# Fitting a helical minibinder to a DUF6883 domain

How does a helix grip a surface that is only partly greasy? This site, on a DUF6883 domain-containing protein from Methylobacteriaceae, mixes hydrophobic side chains with prolines, hydroxyls, charges and exposed backbone. Covering it can displace water from polar groups, which then need new partners.

Target sequence: MIGPVSYPAQFRVDDDKVRRYLLDPNHEDGGPKCAFLLSVGFSIDNPITLMTTLVGHPTPSTLTRAYPMPYGLRYHFEGPMLCPDGTAANIRTVWQVDDQPGLHPARFITLKPLQKVPRDP

Starting binder, 92 residues: MLSEELKEKFRRLARAFNRDVDEAEKNYSGSALYDALSEAYGKHRNSIFAVVEELADEAGRDPELRRELRRLAKESGSKMAQAQVLQLLAQR

The predicted pose of the binder on its target:
């Protein structure tokens, strides 16, 4: 049984997740995400912009799920992401804290564009 | 007026974040810069967010206090803090 969910101490997006997954159009699982990210103005020429945007996406109020994994806890956050083209895209970001939540950073796992934009800003 | 104690805490945290970002940009490039910025953002995000959340709660729907909070964030020079203020005020 899982006790109270600890909010992650920090969030980290590994360089490989940005360069070799999210912004790699040839990645087997990441290709559609790459198409989305390019369409809203992200670019492999400035991977730091995507990283800082992703690190800024989670908040305590947008946490929608937290659940156990074999080696830690997995977290979902759902809400708007301000993109370089000026749009606010509704997305889910998924993160995992390995081992001890609250002590170890939550590493970025994936993102998924969501179909509906929140009606109120 | 927003709490002076909270505003001073915010300023301290924003300066610490800005110092880490400035140091990273001064000392690194390429992949090393990415790692340094990722660390700076990851390290400071939660603490700054928490103080901004308290300030946004204090401001509530009061237009003058909300303006004061936006000004505080702009004066800090922290892009992260400015984004957090806009987000948290929009939720209230």
């Amino acid at each position: 049984m899982i006790g109270p969910v600890s909010y992650p101490a920090q969030f980290r997006v590994d360089d490989d997740k940005v360069r070799r997954y999210l912004l790699d159009p040839n990645h087997e699982d990441g290709g559609p995400k790459c198409a989305f990210l390019l369409s809203v103005g992200f670019s492999i020429d400035n991977p730091i912009t995507l990283m800082t945007t992703l690190v800024g996406h989670p908040t305590p109020s947008t946490l929608t799920r937290a659940y156990p994994m074999p080696y830690g806890l997995r977290y979902h956050f759902e809400g708007p992401m301000l993109c370089p083209d000026g749009t606010a895209a509704n997305i889910r970001t998924v993160w995992q804290v390995d081992d001890q939540p609250g002590l170890h950073p939550a590493r970025f796992i994936t993102l998924k564009p969501l179909q509906k934009v929140p009606r109120d800003p | 007026m927003l709490s002076e104690e909270l505003k001073e805490k915010f300023r301290r945290l924003a300066r610490a974040f800005n110092r880490d970002v400035d140091e990273a940009e001064k000392n690194y490039s390429g992949s090393a810069l990415y790692d340094a910025l990722s660390e700076a953002y990851g390290k400071h995000r939660n603490s700054i967010f928490a103080v901004v959340e308290e300030l946004a709660d204090e401001a509530g729907r009061d237009p003058e206090l909300r303006r004061e909070l936006r000004r505080l964030a702009k004066e800090s020079g922290s892009k992260m803090a400015q984004a957090q203020v806009l987000q948290l005020l929009a939720q209230r």

The structures here are computer models, so every binding effect is a prediction, not a measurement. Each mutant is built from and compared with the best design so far, called the parent. All edits are to the binder.

## The Pro58–Ser61 loop of the target and its surroundings

What happens with p.Phe49Gly?

Prediction: Computed affinity falls sharply. Phe49, on binder helix 2, rests against the target's Thr59 and Pro60, and without it no reliable binding pose emerges. Glycine removes that surface and probably loosens the helix too.

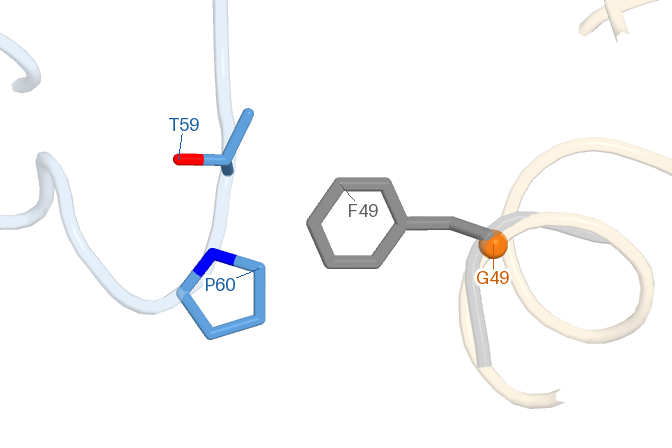
The p.Phe49Gly edit beside target Thr59 and Pro60, with the old side chain gray, the new residue orange and target residues blue. Here and below, any dashes link polar atoms that lie close in one sampled model; some don't hold up in repeat predictions, and the text doesn't count them.

What about p.Phe49His at the same position?

Prediction: This mutant ranks far better and becomes the parent. Histidine keeps the contacts with target Thr59 and Pro60 and reaches Ser61, hydrogen bonding to both its side chain and backbone. A flat ring with polar nitrogens seems well suited to this loop. Farther along the helix, binder Leu37 gains contact with target Met51 and Thr52.

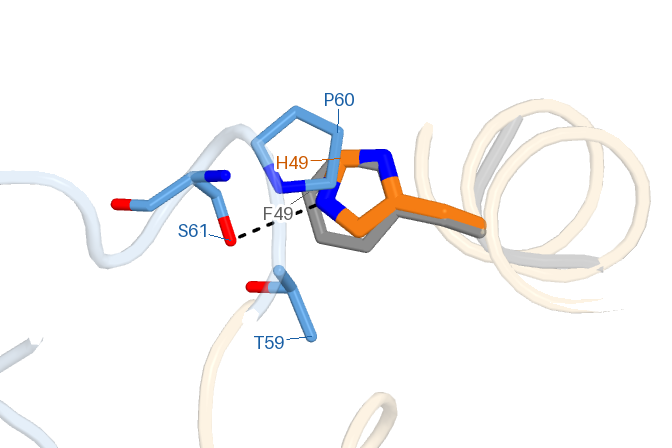
The p.Phe49His edit with target Thr59, Pro60 and Ser61.

How does p.Leu37Ile + p.Arg45Phe fare?

Prediction: It ranks far worse, and no dependable pose is found. In the parent, Leu37 lies against target Met51 and Thr52, while Arg45 contacts Phe11 and hydrogen bonds to the backbone of Val55 and Pro58. Phenylalanine cannot donate those bonds, and β-branched isoleucine is less comfortable in a helix. Either edit could be responsible.

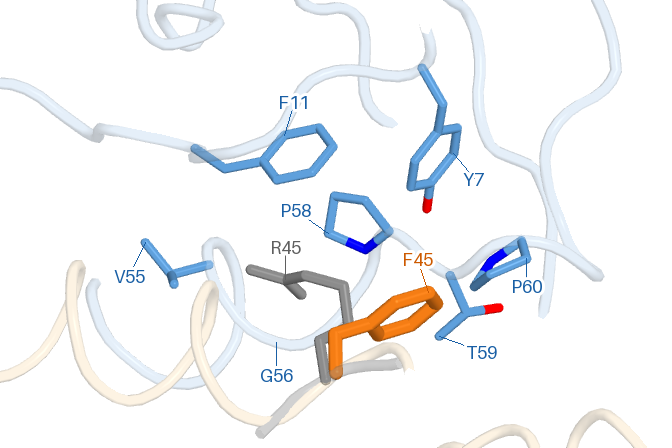
The p.Arg45Phe edit among target residues including Phe11, Val55 and Pro58.

What does p.Leu88Phe do on helix 4?

Prediction: A large decrease in predicted affinity follows. Leucine only grazes the target's Ser61, whereas phenylalanine sits firmly against it. The added contact does not explain the loss, though a bulky ring might crowd the loop.

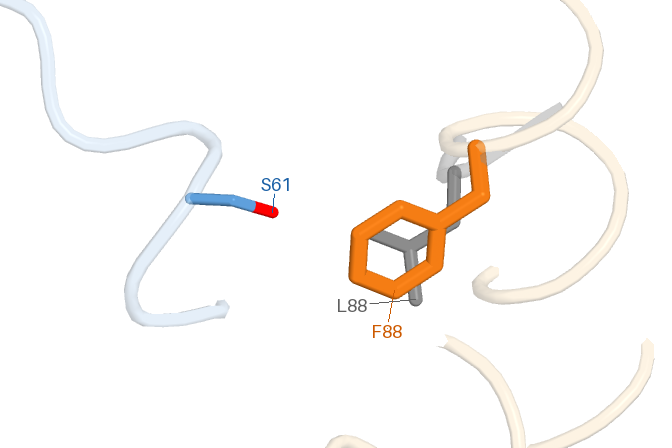
The p.Leu88Phe edit next to target Ser61.

And the charge reversal p.Glu53Lys, on helix 2?

Prediction: Modeled affinity increases, and Lys53 is carried forward. The glutamate has no lasting target contact, and lysine merely brushes target Ser61. Meanwhile, binder Tyr34 trades its hydrogen bond to target Asp15 for one to the Val13 backbone. Longer-range electrostatics or a small shift in pose may contribute, but the contacts leave the cause open.

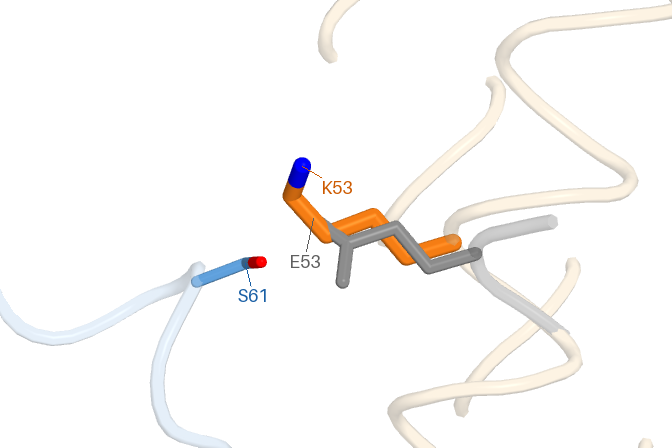
The p.Glu53Lys edit near target Ser61.

## The target's Arg12 strand and Pro80–Leu82 patch

What comes of p.Tyr34Ala + p.Leu88Val?

Prediction: The pair ranks better, and both edits join the parent. Tyr34 spans the target's Arg12, Val13, Met51, Thr52 and Val55, and alanine keeps only Arg12 and Met51. Binder Ser31, however, gains hydrogen bonds to that arginine, perhaps because the helix can settle differently without the ring.

Val88 eases away from target Ser61, and binder His49 loses its bond to that serine's backbone while keeping the one to its side chain. Neither edit is tested alone, so they share the credit.

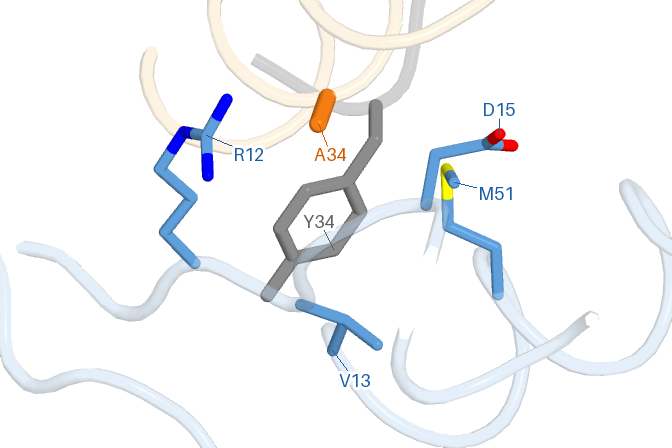
The p.Tyr34Ala edit with target Arg12, Val13, Asp15 and Met51.

How does p.Gln82Asn compare?

Prediction: The ranking is essentially unchanged, so the parent stays. Both amides lie against the target's Leu82, suggesting that this helix 4 position can spare a methylene. A new hydrogen bond from binder Lys79 to target Thr52 brings no evident benefit.

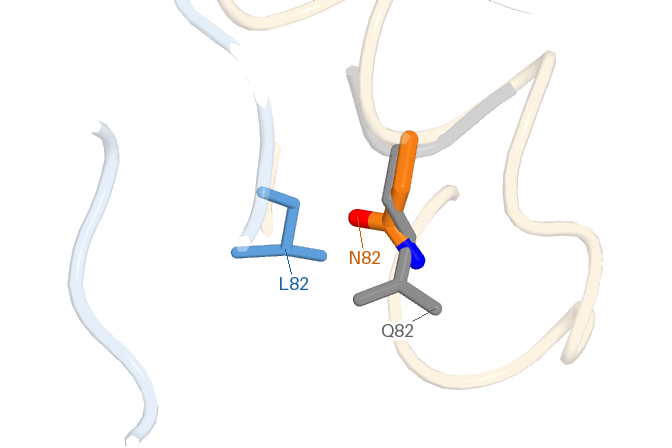
The p.Gln82Asn edit beside target Leu82.

What is the effect of p.Ala83Ile + p.Leu86Gln?

Prediction: Predicted affinity decreases. Ala83 just reaches target Pro80, while isoleucine meets target Met81 and Leu82. But where binder Leu86 covers the target's Pro80 and Leu82, glutamine only skims Pro80 and Ala88. Losing hydrophobic cover is a plausible cause, although the larger residue at 83 could also be disruptive.

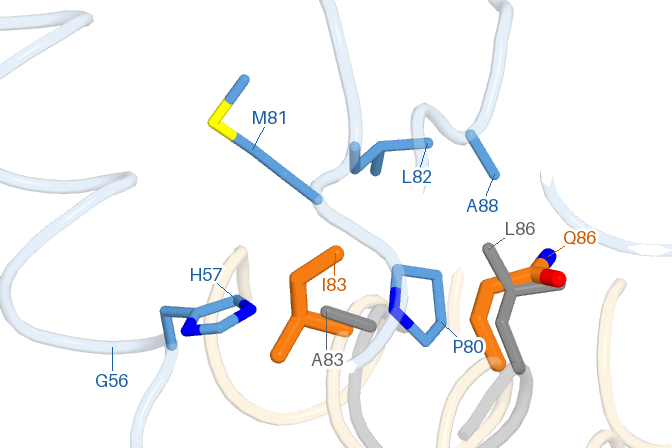
The p.Ala83Ile + p.Leu86Gln edits around target Pro80, Met81, Leu82 and Ala88.

## The binding face of helix 2

Where does p.Asn46Val + p.His49Leu land?

Prediction: This mutant ranks far worse. Asn46 has only glancing contact with target Tyr7 and Pro60, and valine holds on to neither. Leu49 retains Pro60 but gives up Thr59 and the hydrogen bond to Ser61. The lost histidine is the likelier cause, though the two edits are not separated.

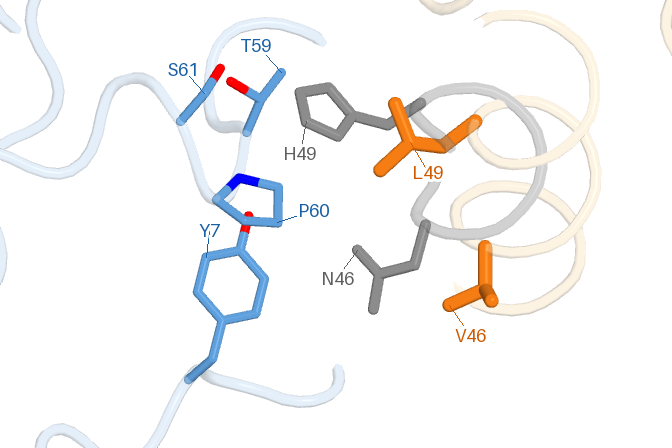
The p.Asn46Val + p.His49Leu edits with target Tyr7, Thr59, Pro60 and Ser61.

What does p.Arg45Leu change?

Prediction: Computed affinity drops steeply. Leucine makes only faint contact with target Phe11 and Pro58, and the backbone hydrogen bonds to Val55 and Pro58 disappear. So does a distant salt bridge between binder Arg66 and target Asp120. Arginine's reach and its donors for backbone carbonyls appear central, which also fits the earlier mutant containing Phe45.

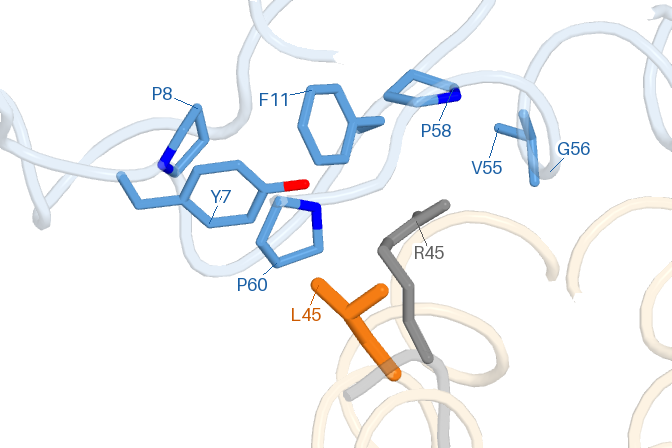
The p.Arg45Leu edit among target residues including Phe11, Val55 and Pro58.

How about p.Glu39Ser?

Prediction: Modeled affinity holds steady, and the parent keeps Glu39. Either side chain only brushes the target's Gln10, so charge and length seem to matter little at this edge.

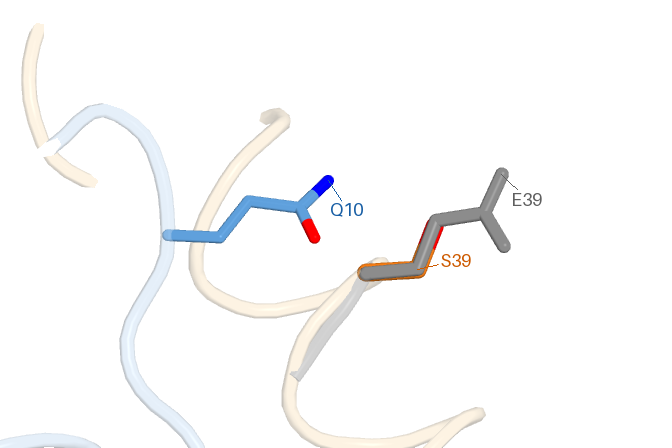
The p.Glu39Ser edit near target Gln10.

What follows from p.Tyr41Thr?

Prediction: It ranks worse. Tyr41 lies across the target's helix at Thr52, Val55 and Gly56, hydrogen bonding to the Thr52 backbone. Threonine keeps only the Val55 contact. It also has a hydroxyl, but is apparently too short to place it usefully or cover the same surface.

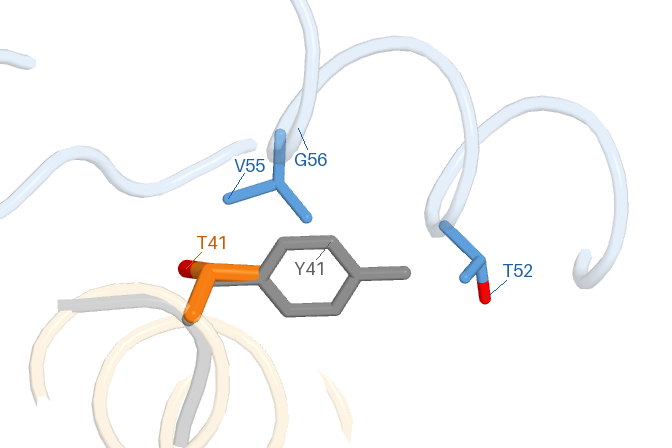
The p.Tyr41Thr edit against target Thr52, Val55 and Gly56.

What happens with p.Ser38Ala?

Prediction: The two designs rank about level, and Ser38 stays. Alanine loses serine's hydrogen bond to the backbone of target Phe11 but still meets Arg12. That bond may be worth little, or alanine's preference for helices may offset its loss.

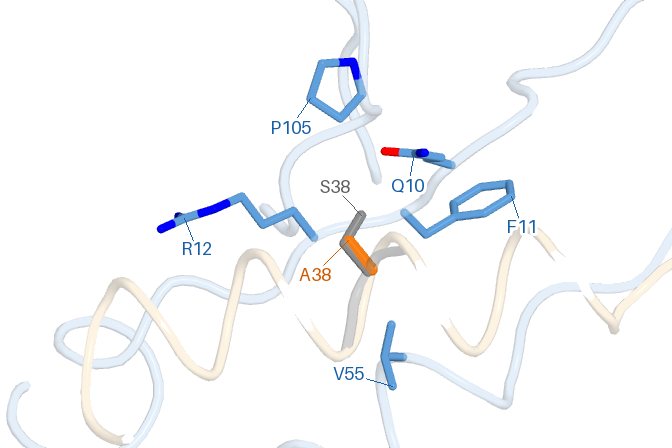
The p.Ser38Ala edit with target residues including Phe11 and Arg12.

## Around the target's Gly56 and Ser61

How does p.Gln91Ser fare?

Prediction: There is no appreciable change in predicted affinity, and the edit is not kept. Gln91 hydrogen bonds to the backbone of target Ser61, while serine makes no lasting contact. So close to the binder's C-terminus, where helices often fray, the bond may contribute little.

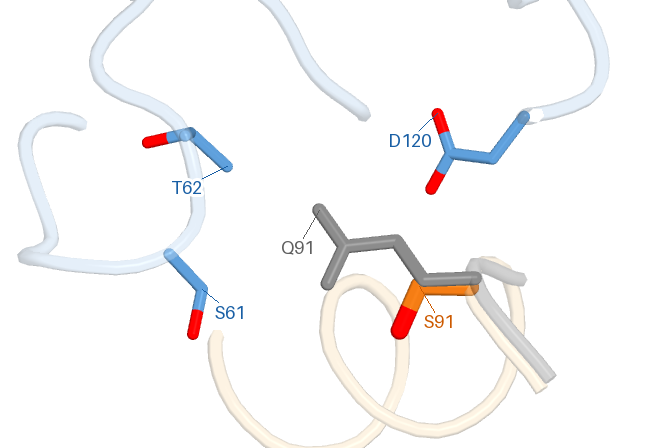
The p.Gln91Ser edit near target Ser61, Thr62 and Asp120.

And p.Tyr41Phe + p.Met80Asp?

Prediction: Computed affinity decreases. Phe41 preserves the contacts with target Thr52, Val55 and Gly56 but lacks the hydroxyl that bonds to the Thr52 backbone. On helix 4, Met80 rests on that same glycine, which aspartate scarcely reaches. The missing bond, the lost packing or a charge near the interface could each be to blame.

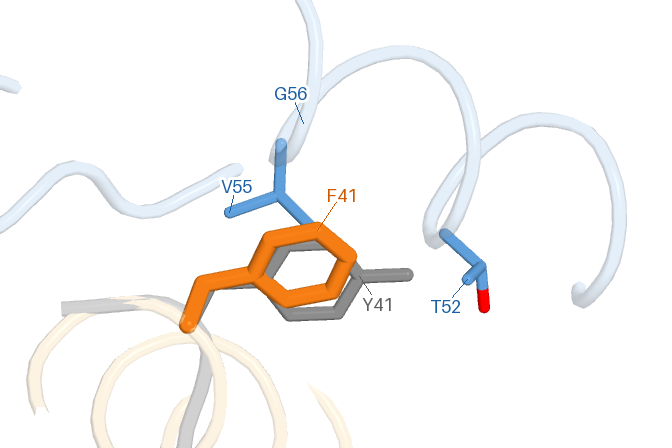
The p.Tyr41Phe edit against target Thr52, Val55 and Gly56.

What does p.His49Met do?

Prediction: The mutant ranks far worse. Methionine only grazes target Thr59, abandoning Pro60 and Ser61, and binder Met80 loses its contact with target Gly56. Together with the phenylalanine, glycine and leucine mutants, this suggests that position 49 benefits from a ring that can also hydrogen bond.

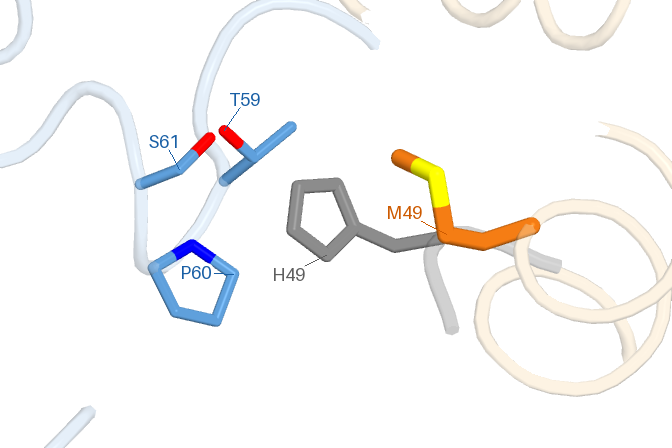
The p.His49Met edit with target Thr59, Pro60 and Ser61.

## What this target wants

The best design is p.Tyr34Ala + p.Phe49His + p.Glu53Lys + p.Leu88Val. It ranks far better than the starting binder, and its interface is modeled with confidence.

Final sequence: MLSEELKEKFRRLARAFNRDVDEAEKNYSGSALADALSEAYGKHRNSIHAVVKELADEAGRDPELRRELRRLAKESGSKMAQAQVLQVLAQR

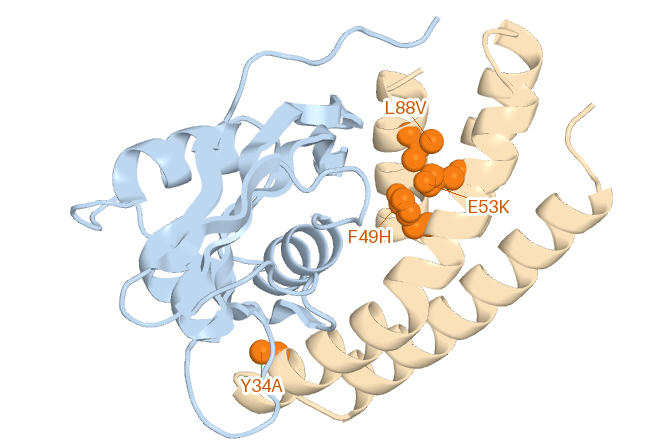
The final complex, with the target pale blue, the binder pale orange and the side chains that differ from the start as orange spheres.

The predictions favor three anchors on binder helix 2, each combining packing with hydrogen bonding. His49 lays a polar ring against the target's Thr59–Ser61 loop. Arg45 extends donors to the backbone of target Val55 and Pro58, and Tyr41 covers target Thr52, Val55 and Gly56 with a large, hydroxyl-tipped ring.

Around these anchors, the models favor lysine over glutamate at binder position 53 and, as a pair, smaller residues at 34 and 88. Hydrophobic Leu37, Met80 and Leu86 look worth keeping, though each is changed only alongside another edit. Binder positions 38, 39, 82 and 91 each tolerate a smaller side chain. The modeled contacts of binder Asp35 with target Arg12, binder Arg66 and Arg70 with target Asp120, and binder Gln87 with target His57 and Thr59 remain untested.

The predictions argue against nonpolar replacements at binder positions 45 and 49, a short side chain at 41 and a bulky ring at 88. They favor pairing hydrophobic contact with partners for the target's hydroxyls and exposed backbone.